Reading a nanobody interface on a Xenorhabdus reductase

The target is a 3-oxoacyl-ACP reductase, an enzyme of fatty acid synthesis, from an unclassified Xenorhabdus. The sequence used may represent just one domain.

Target sequence: MLKSGGGAIVNLSAVNGFVGIAGLSPYTVAKHGVIGLTKTAALEFACKNIRVNAVAPGYVSTPKVNELPEEVLHRFSNCHPMKRMAKMEEVAEFISFLLSGKSSFCTRGIYPVDGGYLSQ

The binder is a 124-residue nanobody with three recognition loops, CDR1 to CDR3.

Starting sequence: QVKLEESGGGLVQAGGSLRLSCAASERTSGIRVMAWFRQAPGAEREFVAVINASSGRTYYADSVKGRFTISRDNAKVTVYLQMNNLKREDTAVYFCAVLDIFERSGFIRIYDYWGQGTQVTVSS

This is the structural model for those sequences.
Amino acid sequence: MLKSGGGAIVNLSAVNGFVGIAGLSPYTVAKHGVIGLTKTAALEFACKNIRVNAVAPGYVSTPKVNELPEEVLHRFSNCHPMKRMAKMEEVAEFISFLLSGKSSFCTRGIYPVDGGYLSQ
Amino acid sequence: QVKLEESGGGLVQAGGSLRLSCAASERTSGIRVMAWFRQAPGAEREFVAVINASSGRTYYADSVKGRFTISRDNAKVTVYLQMNNLKREDTAVYFCAVLDIFERSGFIRIYDYWGQGTQVTVSS
Repeated sequence: MLKSGGGAIVNLSAVNGFVGIAGLSPYTVAKHGVIGLTKTAALEFACKNIRVNAVAPGYVSTPKVNELPEEVLHRFSNCHPMKRMAKMEEVAEFISFLLSGKSSFCTRGIYPVDGGYLSQ
Repeated sequence: QVKLEESGGGLVQAGGSLRLSCAASERTSGIRVMAWFRQAPGAEREFVAVINASSGRTYYADSVKGRFTISRDNAKVTVYLQMNNLKREDTAVYFCAVLDIFERSGFIRIYDYWGQGTQVTVSS
């Protein structure tokens, strides 16, 4: 869970926070829960100038994921209109932005970093 | 189980400098985002600076731009905040934060860690 300590909190959800994927019920519940928690915390902390947002990635290219058969990697990439998986660095850069003062009017935001996954 | 140890706070004259350090007890195999926040007495906590330790990209609060510099060591274990031309309004408890972004069993995880804070007092 979140450890409050600053003027910005970023939670990690996923596309599973918006939609279901067959066979992933507990993960889907958890990621929907993160969105609910983000919304509630943003309201409760707004008066204290603490922003609370979530990032919702699509499939992310990680060392373990990249060990999977090429057929599976291709399927994951094709789930996104941009026809690739996100890089871990792309998620990290967006988190840094949400922590910074450059996003000072962003709170209660649930931000897909999903290559268009959720637009289908 | 990452623990953060802050140091470098203290009393300093206006116009002076301090360098804060925050050392994480462990390295990470993932991506590490490191940040400083501060809280003045009776005020809300506010963002000061953030660095993505992998890319080196930084962001600063407008109130500290040009005066403060965030950096990290090569091992991405220690984050620094060089504070120059200090002003009375910089007086606060400064907190470091570390966010590790890594993969576990094919899924991305974020763990965040926070320091206990170090006092900076700027006298006129």

The site spans the target helix running from Met88 to Leu99, neighboring strand residues such as Leu12, and the stretch from Val60 to Lys64. Numbering is sequential along each chain and follows no antibody scheme. All structures and outcomes here are computed, so a better score reflects predicted interface quality, untested by experiment. Each mutant is built on the running best and compared with it, beginning with the starting design.

What does Ile31His do in CDR1, where the binder's isoleucine rests against the target's Met88, Glu89 and Ala92? The mutant is inferior by the score and is set aside. It has no reliable modelled pose, but a polar, flat imidazole ring plausibly suits the methionine and alanine less well than an aliphatic side chain does.

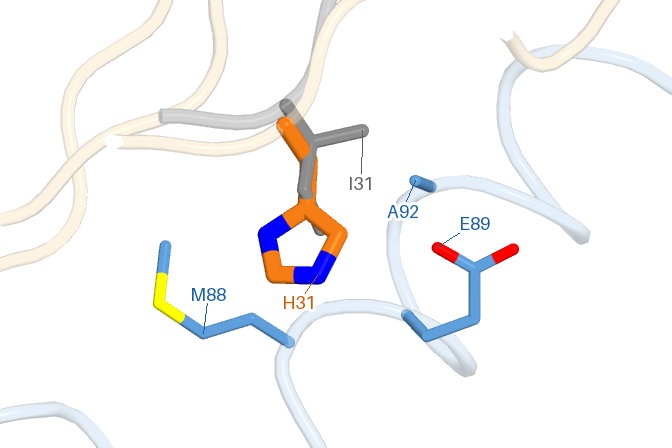
Ile31His beside target Met88, Glu89 and Ala92, with the old side chain gray, the new one orange and target residues blue. The close-ups each come from a single predicted structure, whose polar contacts are dashed; the description keeps to bonds found in a majority of the models.

The binder's Asn52, in CDR2, hydrogen-bonds to the target's Glu89 and Glu93. How does Asn52Lys fare? By the score it is far inferior, and its placement on the target is uncertain. A positive charge looks attractive beside two glutamates, but lysine is longer and lacks the amide's paired donor and acceptor, so fit may matter more here than charge.

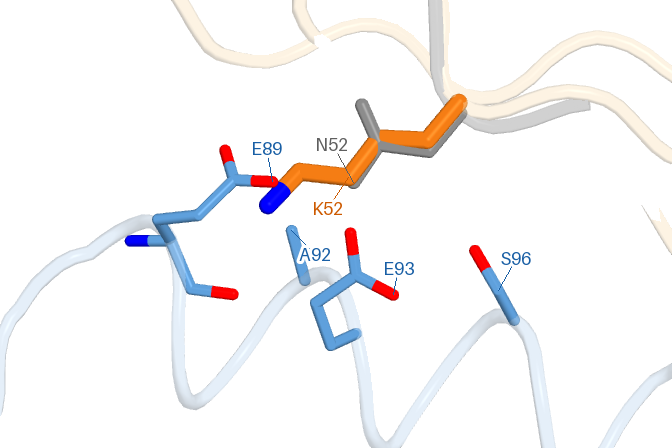
Asn52Lys laid onto the earlier pose, with target Glu89, Ala92, Glu93 and Ser96.

What about Asn52Tyr/Arg57Trp, which replaces that same asparagine and the CDR2 arginine that forms a salt bridge with target Glu93? This pair is also far inferior by the score, with no dependable pose. Two bulky aromatics probably serve the acidic patch poorly, though their separate effects cannot be told apart.

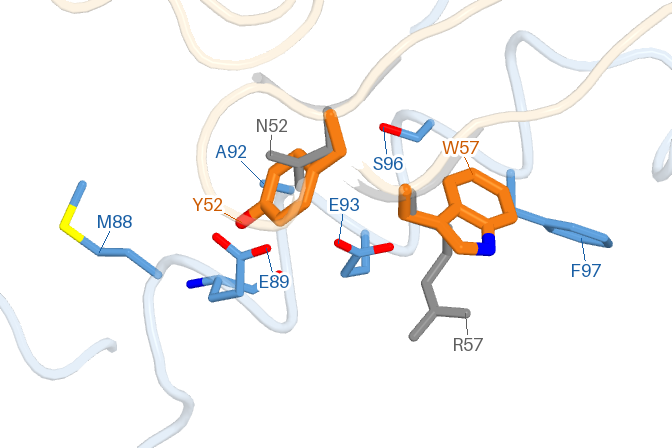
Asn52Tyr/Arg57Trp on the earlier pose, near target Glu89, Ala92, Glu93 and Phe97.

In CDR3, the binder's Asp112 only grazes target Lys3. What follows from reversing its charge with Asp112Arg? The mutant is superior by the score and becomes the running best. Arg112 hydrogen-bonds to the target's Asn11 and to the backbone of Val10. Elsewhere, binder Val33 gains contact with Ala92 and Ser96, while Ile31 loses Ala92. Arginine's reach and multiple donors likely let it engage a strand that the short aspartate cannot.

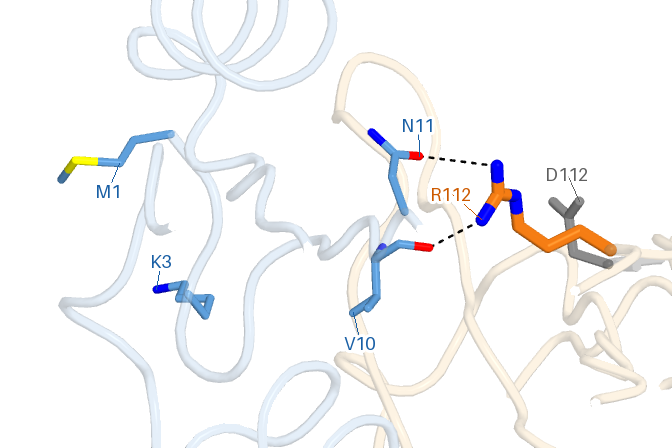
Asp112Arg with target Met1, Lys3, Val10 and Asn11.

How does Asn52Gln/Ile101Val/Phe102Tyr compare? The binder's Asn52 bonds to the two glutamates, while in CDR3 Ile101 lies against target Ala92 and Ile95, and Phe102 brushes Met88. The triple mutant is superior by the score, and all three changes are carried forward. Gln52 hydrogen-bonds to Glu93 and the Glu89 backbone and leans on Ala92 and Glu93. Val101 keeps only Ala92, and Tyr102 remains peripheral. Binder Ile31 regains Ala92, and binder Leu99 meets Ile95. Keeping an amide while trimming a nearby side chain may help the loops settle on the helix, but no single change can take the credit.

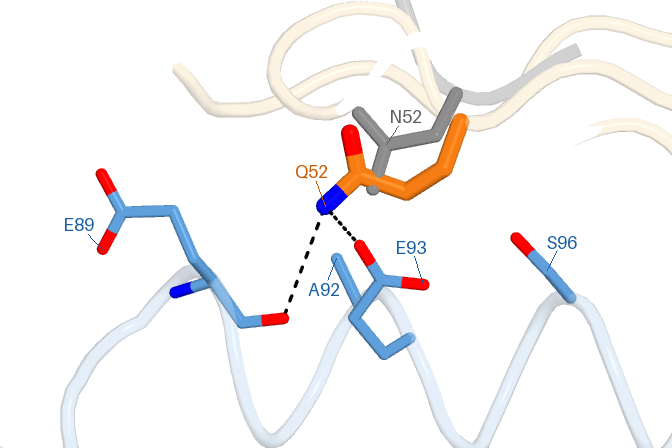
Asn52Gln with target Glu89, Ala92, Glu93 and Ser96.

What happens with Leu99Ile/Tyr111Asp in CDR3, where the leucine touches target Ile95 and the tyrosine has no lasting target contact? The score rates this mutant superior, making it the running best. Binder Ile99 touches both Ile95 and the target's own Leu99, Asp111 makes no stable contact, and Gln52 gives up its bond to the Glu89 backbone. Isoleucine's branching may fit the greasy helix face better, although an indirect contribution from Asp111 is equally possible.

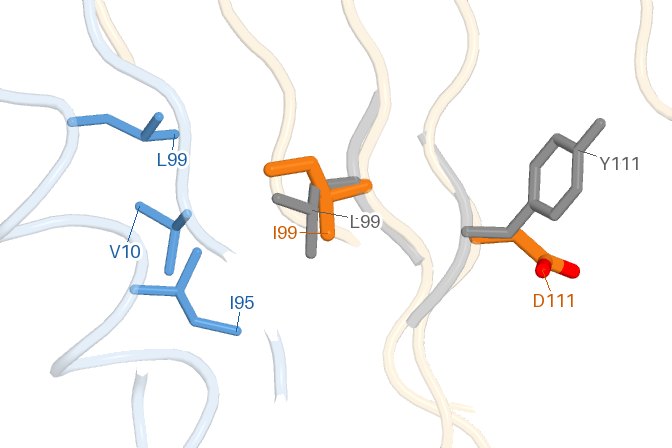
Leu99Ile/Tyr111Asp with target Val10, Ile95 and Leu99.

The binder's Phe107, in CDR3, sits against target Tyr27. What is the effect of Phe107Asp? The mutant is about level by the score, and the running best stays. Asp107 still touches Tyr27 and adds a hydrogen bond to it. Tyrosine offers both a ring and a hydroxyl, so a polar contact may compensate for lost aromatic packing.

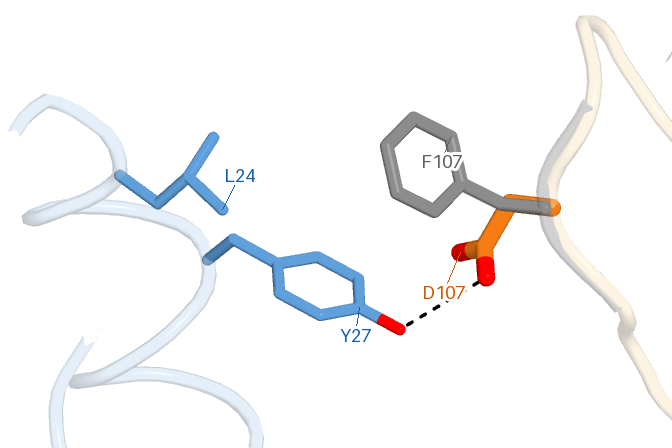
Phe107Asp with target Leu24 and Tyr27.

And Tyr59Glu/Phe107Asp, which pairs that change with replacing a CDR2 tyrosine spread across target Ser96, Phe97, Ser100 and Lys102? Again the score is essentially unchanged, and neither change is kept. Asp107 bonds to Tyr27 as before, Glu59 touches only Lys102, and Gln52 loses its packing against Glu93. The tyrosine's broad footprint appears replaceable, perhaps because an acid is comfortable near the lysine.

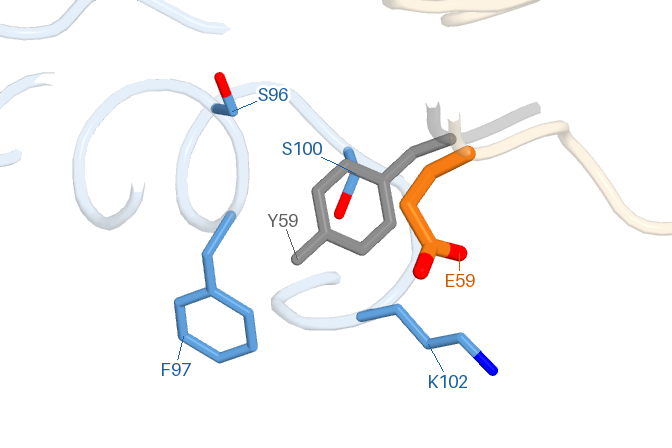
Tyr59Glu with target Ser96, Phe97, Ser100 and Lys102.

Where does Asp100Val/Phe107Asp land, given that the binder's Asp100 in CDR3 has no persistent target contact and Phe107 touches Tyr27? It is far inferior by the score. Asp107 bonds to Tyr27 and even forms a salt bridge with target Lys31, and binder Arg32 reaches Ala92, but binder Ile31 loses all three of its helix contacts. Val100 makes no firm contact. Since Phe107Asp alone is neutral, suspicion falls on Asp100Val, at least in this combination. The aspartate may support the loops' shape without touching the target.

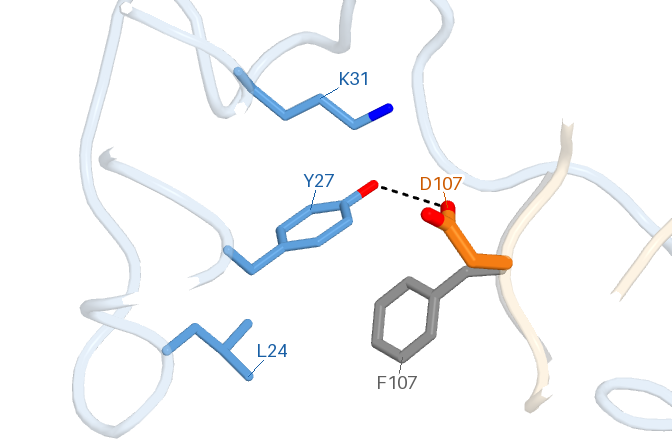
Phe107Asp with target Leu24, Tyr27 and Lys31.

What of Phe107Leu/Ile108Arg/Arg109Ser? In this CDR3 segment, Phe107 meets target Tyr27, Ile108 nestles among Leu12, Val60 and Val91, and Arg109 skims Leu12. The score places the mutant far below the running best, and no trustworthy pose emerges. Pushing a charged arginine into three hydrophobic side chains is the likeliest cause, though that change is not tested alone.

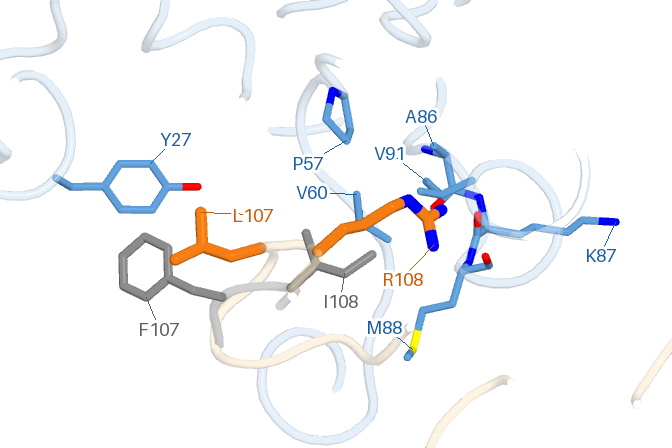
Ile108Arg and Phe107Leu on the earlier pose, near target Tyr27, Val60, Met88 and Val91.

How does Tyr59Glu behave by itself, removing the binder ring that covers target Ser96, Phe97, Ser100 and Lys102? It is roughly equal by the score and is not adopted. Glu59 now forms a salt bridge with Lys102, and framework Phe95 picks up target Gly5. Meanwhile binder Gln52 and Ser55 lose their contacts with Glu93. The gains and losses seem to cancel.

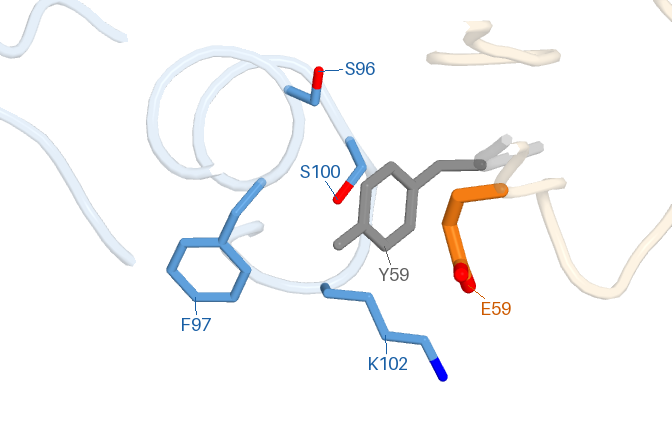
Tyr59Glu beside target Ser96, Phe97, Ser100 and Lys102.

The binder's Glu103 lies against target Thr62 and Lys64, hydrogen-bonding to the threonine and the lysine's backbone, while Ser105 scarcely reaches Lys64. What does Glu103Trp/Ser105Asp do to this part of CDR3? The result is far inferior by the score, and the pose is unresolved. Tryptophan cannot accept hydrogen bonds as a carboxylate does and may crowd the site, but Asp105 could share the blame.

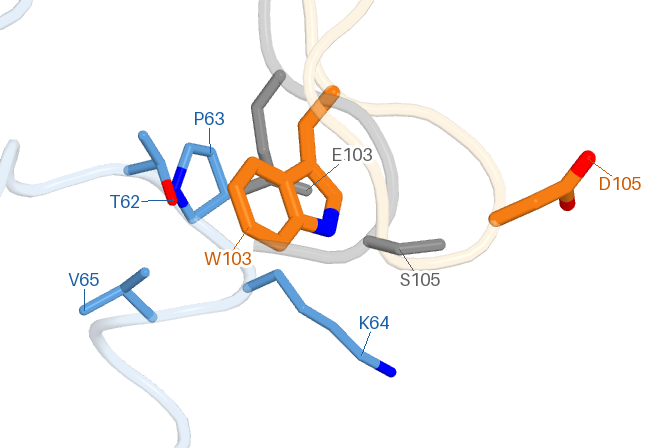
Glu103Trp/Ser105Asp on the earlier pose, with target Thr62, Pro63, Lys64 and Val65.

What comes of Arg112Asp, which swaps the binder arginine bonded to target Val10 and Asn11 for the original residue? The reversion is inferior by the score, so arginine stays. Asp112 holds no consistent target contact. Tested alone in both directions, this position gives good reason to think the arginine's hydrogen bonds matter.

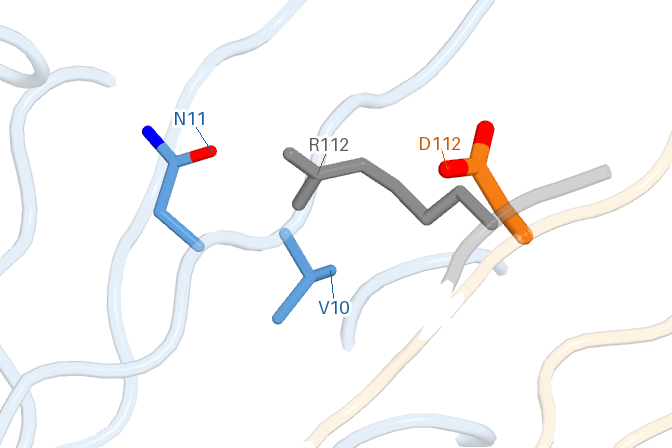
Arg112Asp with target Val10 and Asn11.

How does Gln52Arg/Ser55Tyr/Glu103Tyr turn out? Binder Gln52 rests on target Ala92 and Glu93, Ser55 hydrogen-bonds to Glu93, and Glu103 holds Thr62 and Lys64. By the score this mutant is far inferior, and it cannot be placed with confidence. Enlarging side chains at two polar patches may disrupt both. That agrees with the other bulky replacements at 52 and 103, without singling out a culprit.

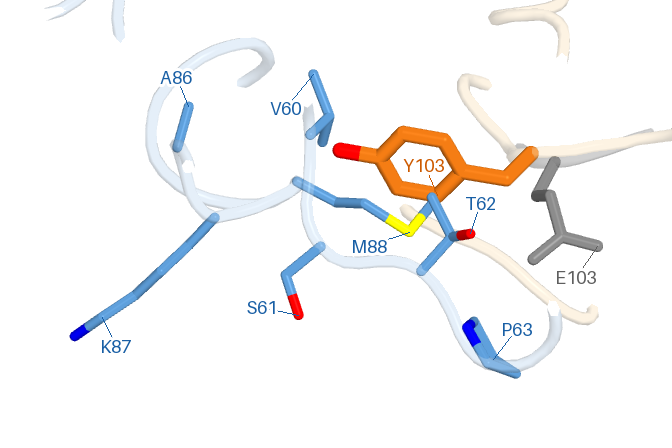
Glu103Tyr on the earlier pose, near target Val60, Ser61, Thr62 and Pro63.

What does Ile31Val do to the binder's contact with target Met88, Glu89 and Ala92? The two designs are comparable by the score, and isoleucine is retained. Valine touches the same three residues. Together with the histidine result, this suggests that a branched aliphatic side chain matters more than one extra carbon.

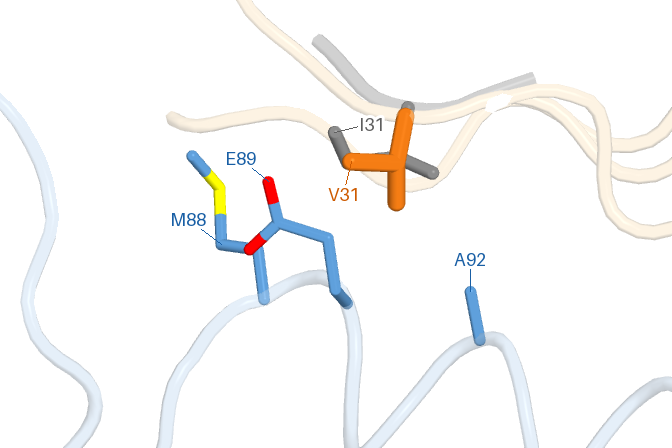
Ile31Val with target Met88, Glu89 and Ala92.

The overall best design carries Asn52Gln/Leu99Ile/Ile101Val/Phe102Tyr/Tyr111Asp/Asp112Arg. It is far superior to the start by the score, and its interface is predicted with confidence.

Final sequence: QVKLEESGGGLVQAGGSLRLSCAASERTSGIRVMAWFRQAPGAEREFVAVIQASSGRTYYADSVKGRFTISRDNAKVTVYLQMNNLKREDTAVYFCAVIDVYERSGFIRIDRYWGQGTQVTVSS

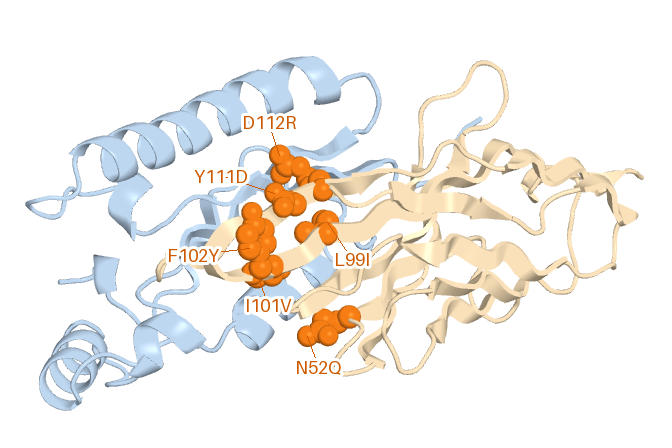
The final complex, with the target pale blue, the binder pale orange and side chains that differ from the start as orange spheres.

For this target, the predictions favor aliphatic side chains over the hydrophobic surface: binder Ile31 or Val31 on Met88 and Ala92, Ile99 on Ile95 and Leu99, Val101 on Ala92, and Ile108 and Ile110 around Leu12. Around that core they favor well-fitted polar groups. These are an amide at binder position 52, Ser55 and Arg57 facing target Glu93, Glu103 facing Thr62 and Lys64, and Arg112, the best-isolated gain, reaching Val10 and Asn11. Binder positions 59 and 107 tolerate either their aromatic residue or an acid.

The predictions argue against histidine at binder position 31, lysine at 52 and aspartate at 112. With less certainty, because the changes come in groups, they also discourage other bulky residues in CDR2, aromatics at 103, a charge at 108, and replacing Asp100 merely because it appears to touch nothing on the target.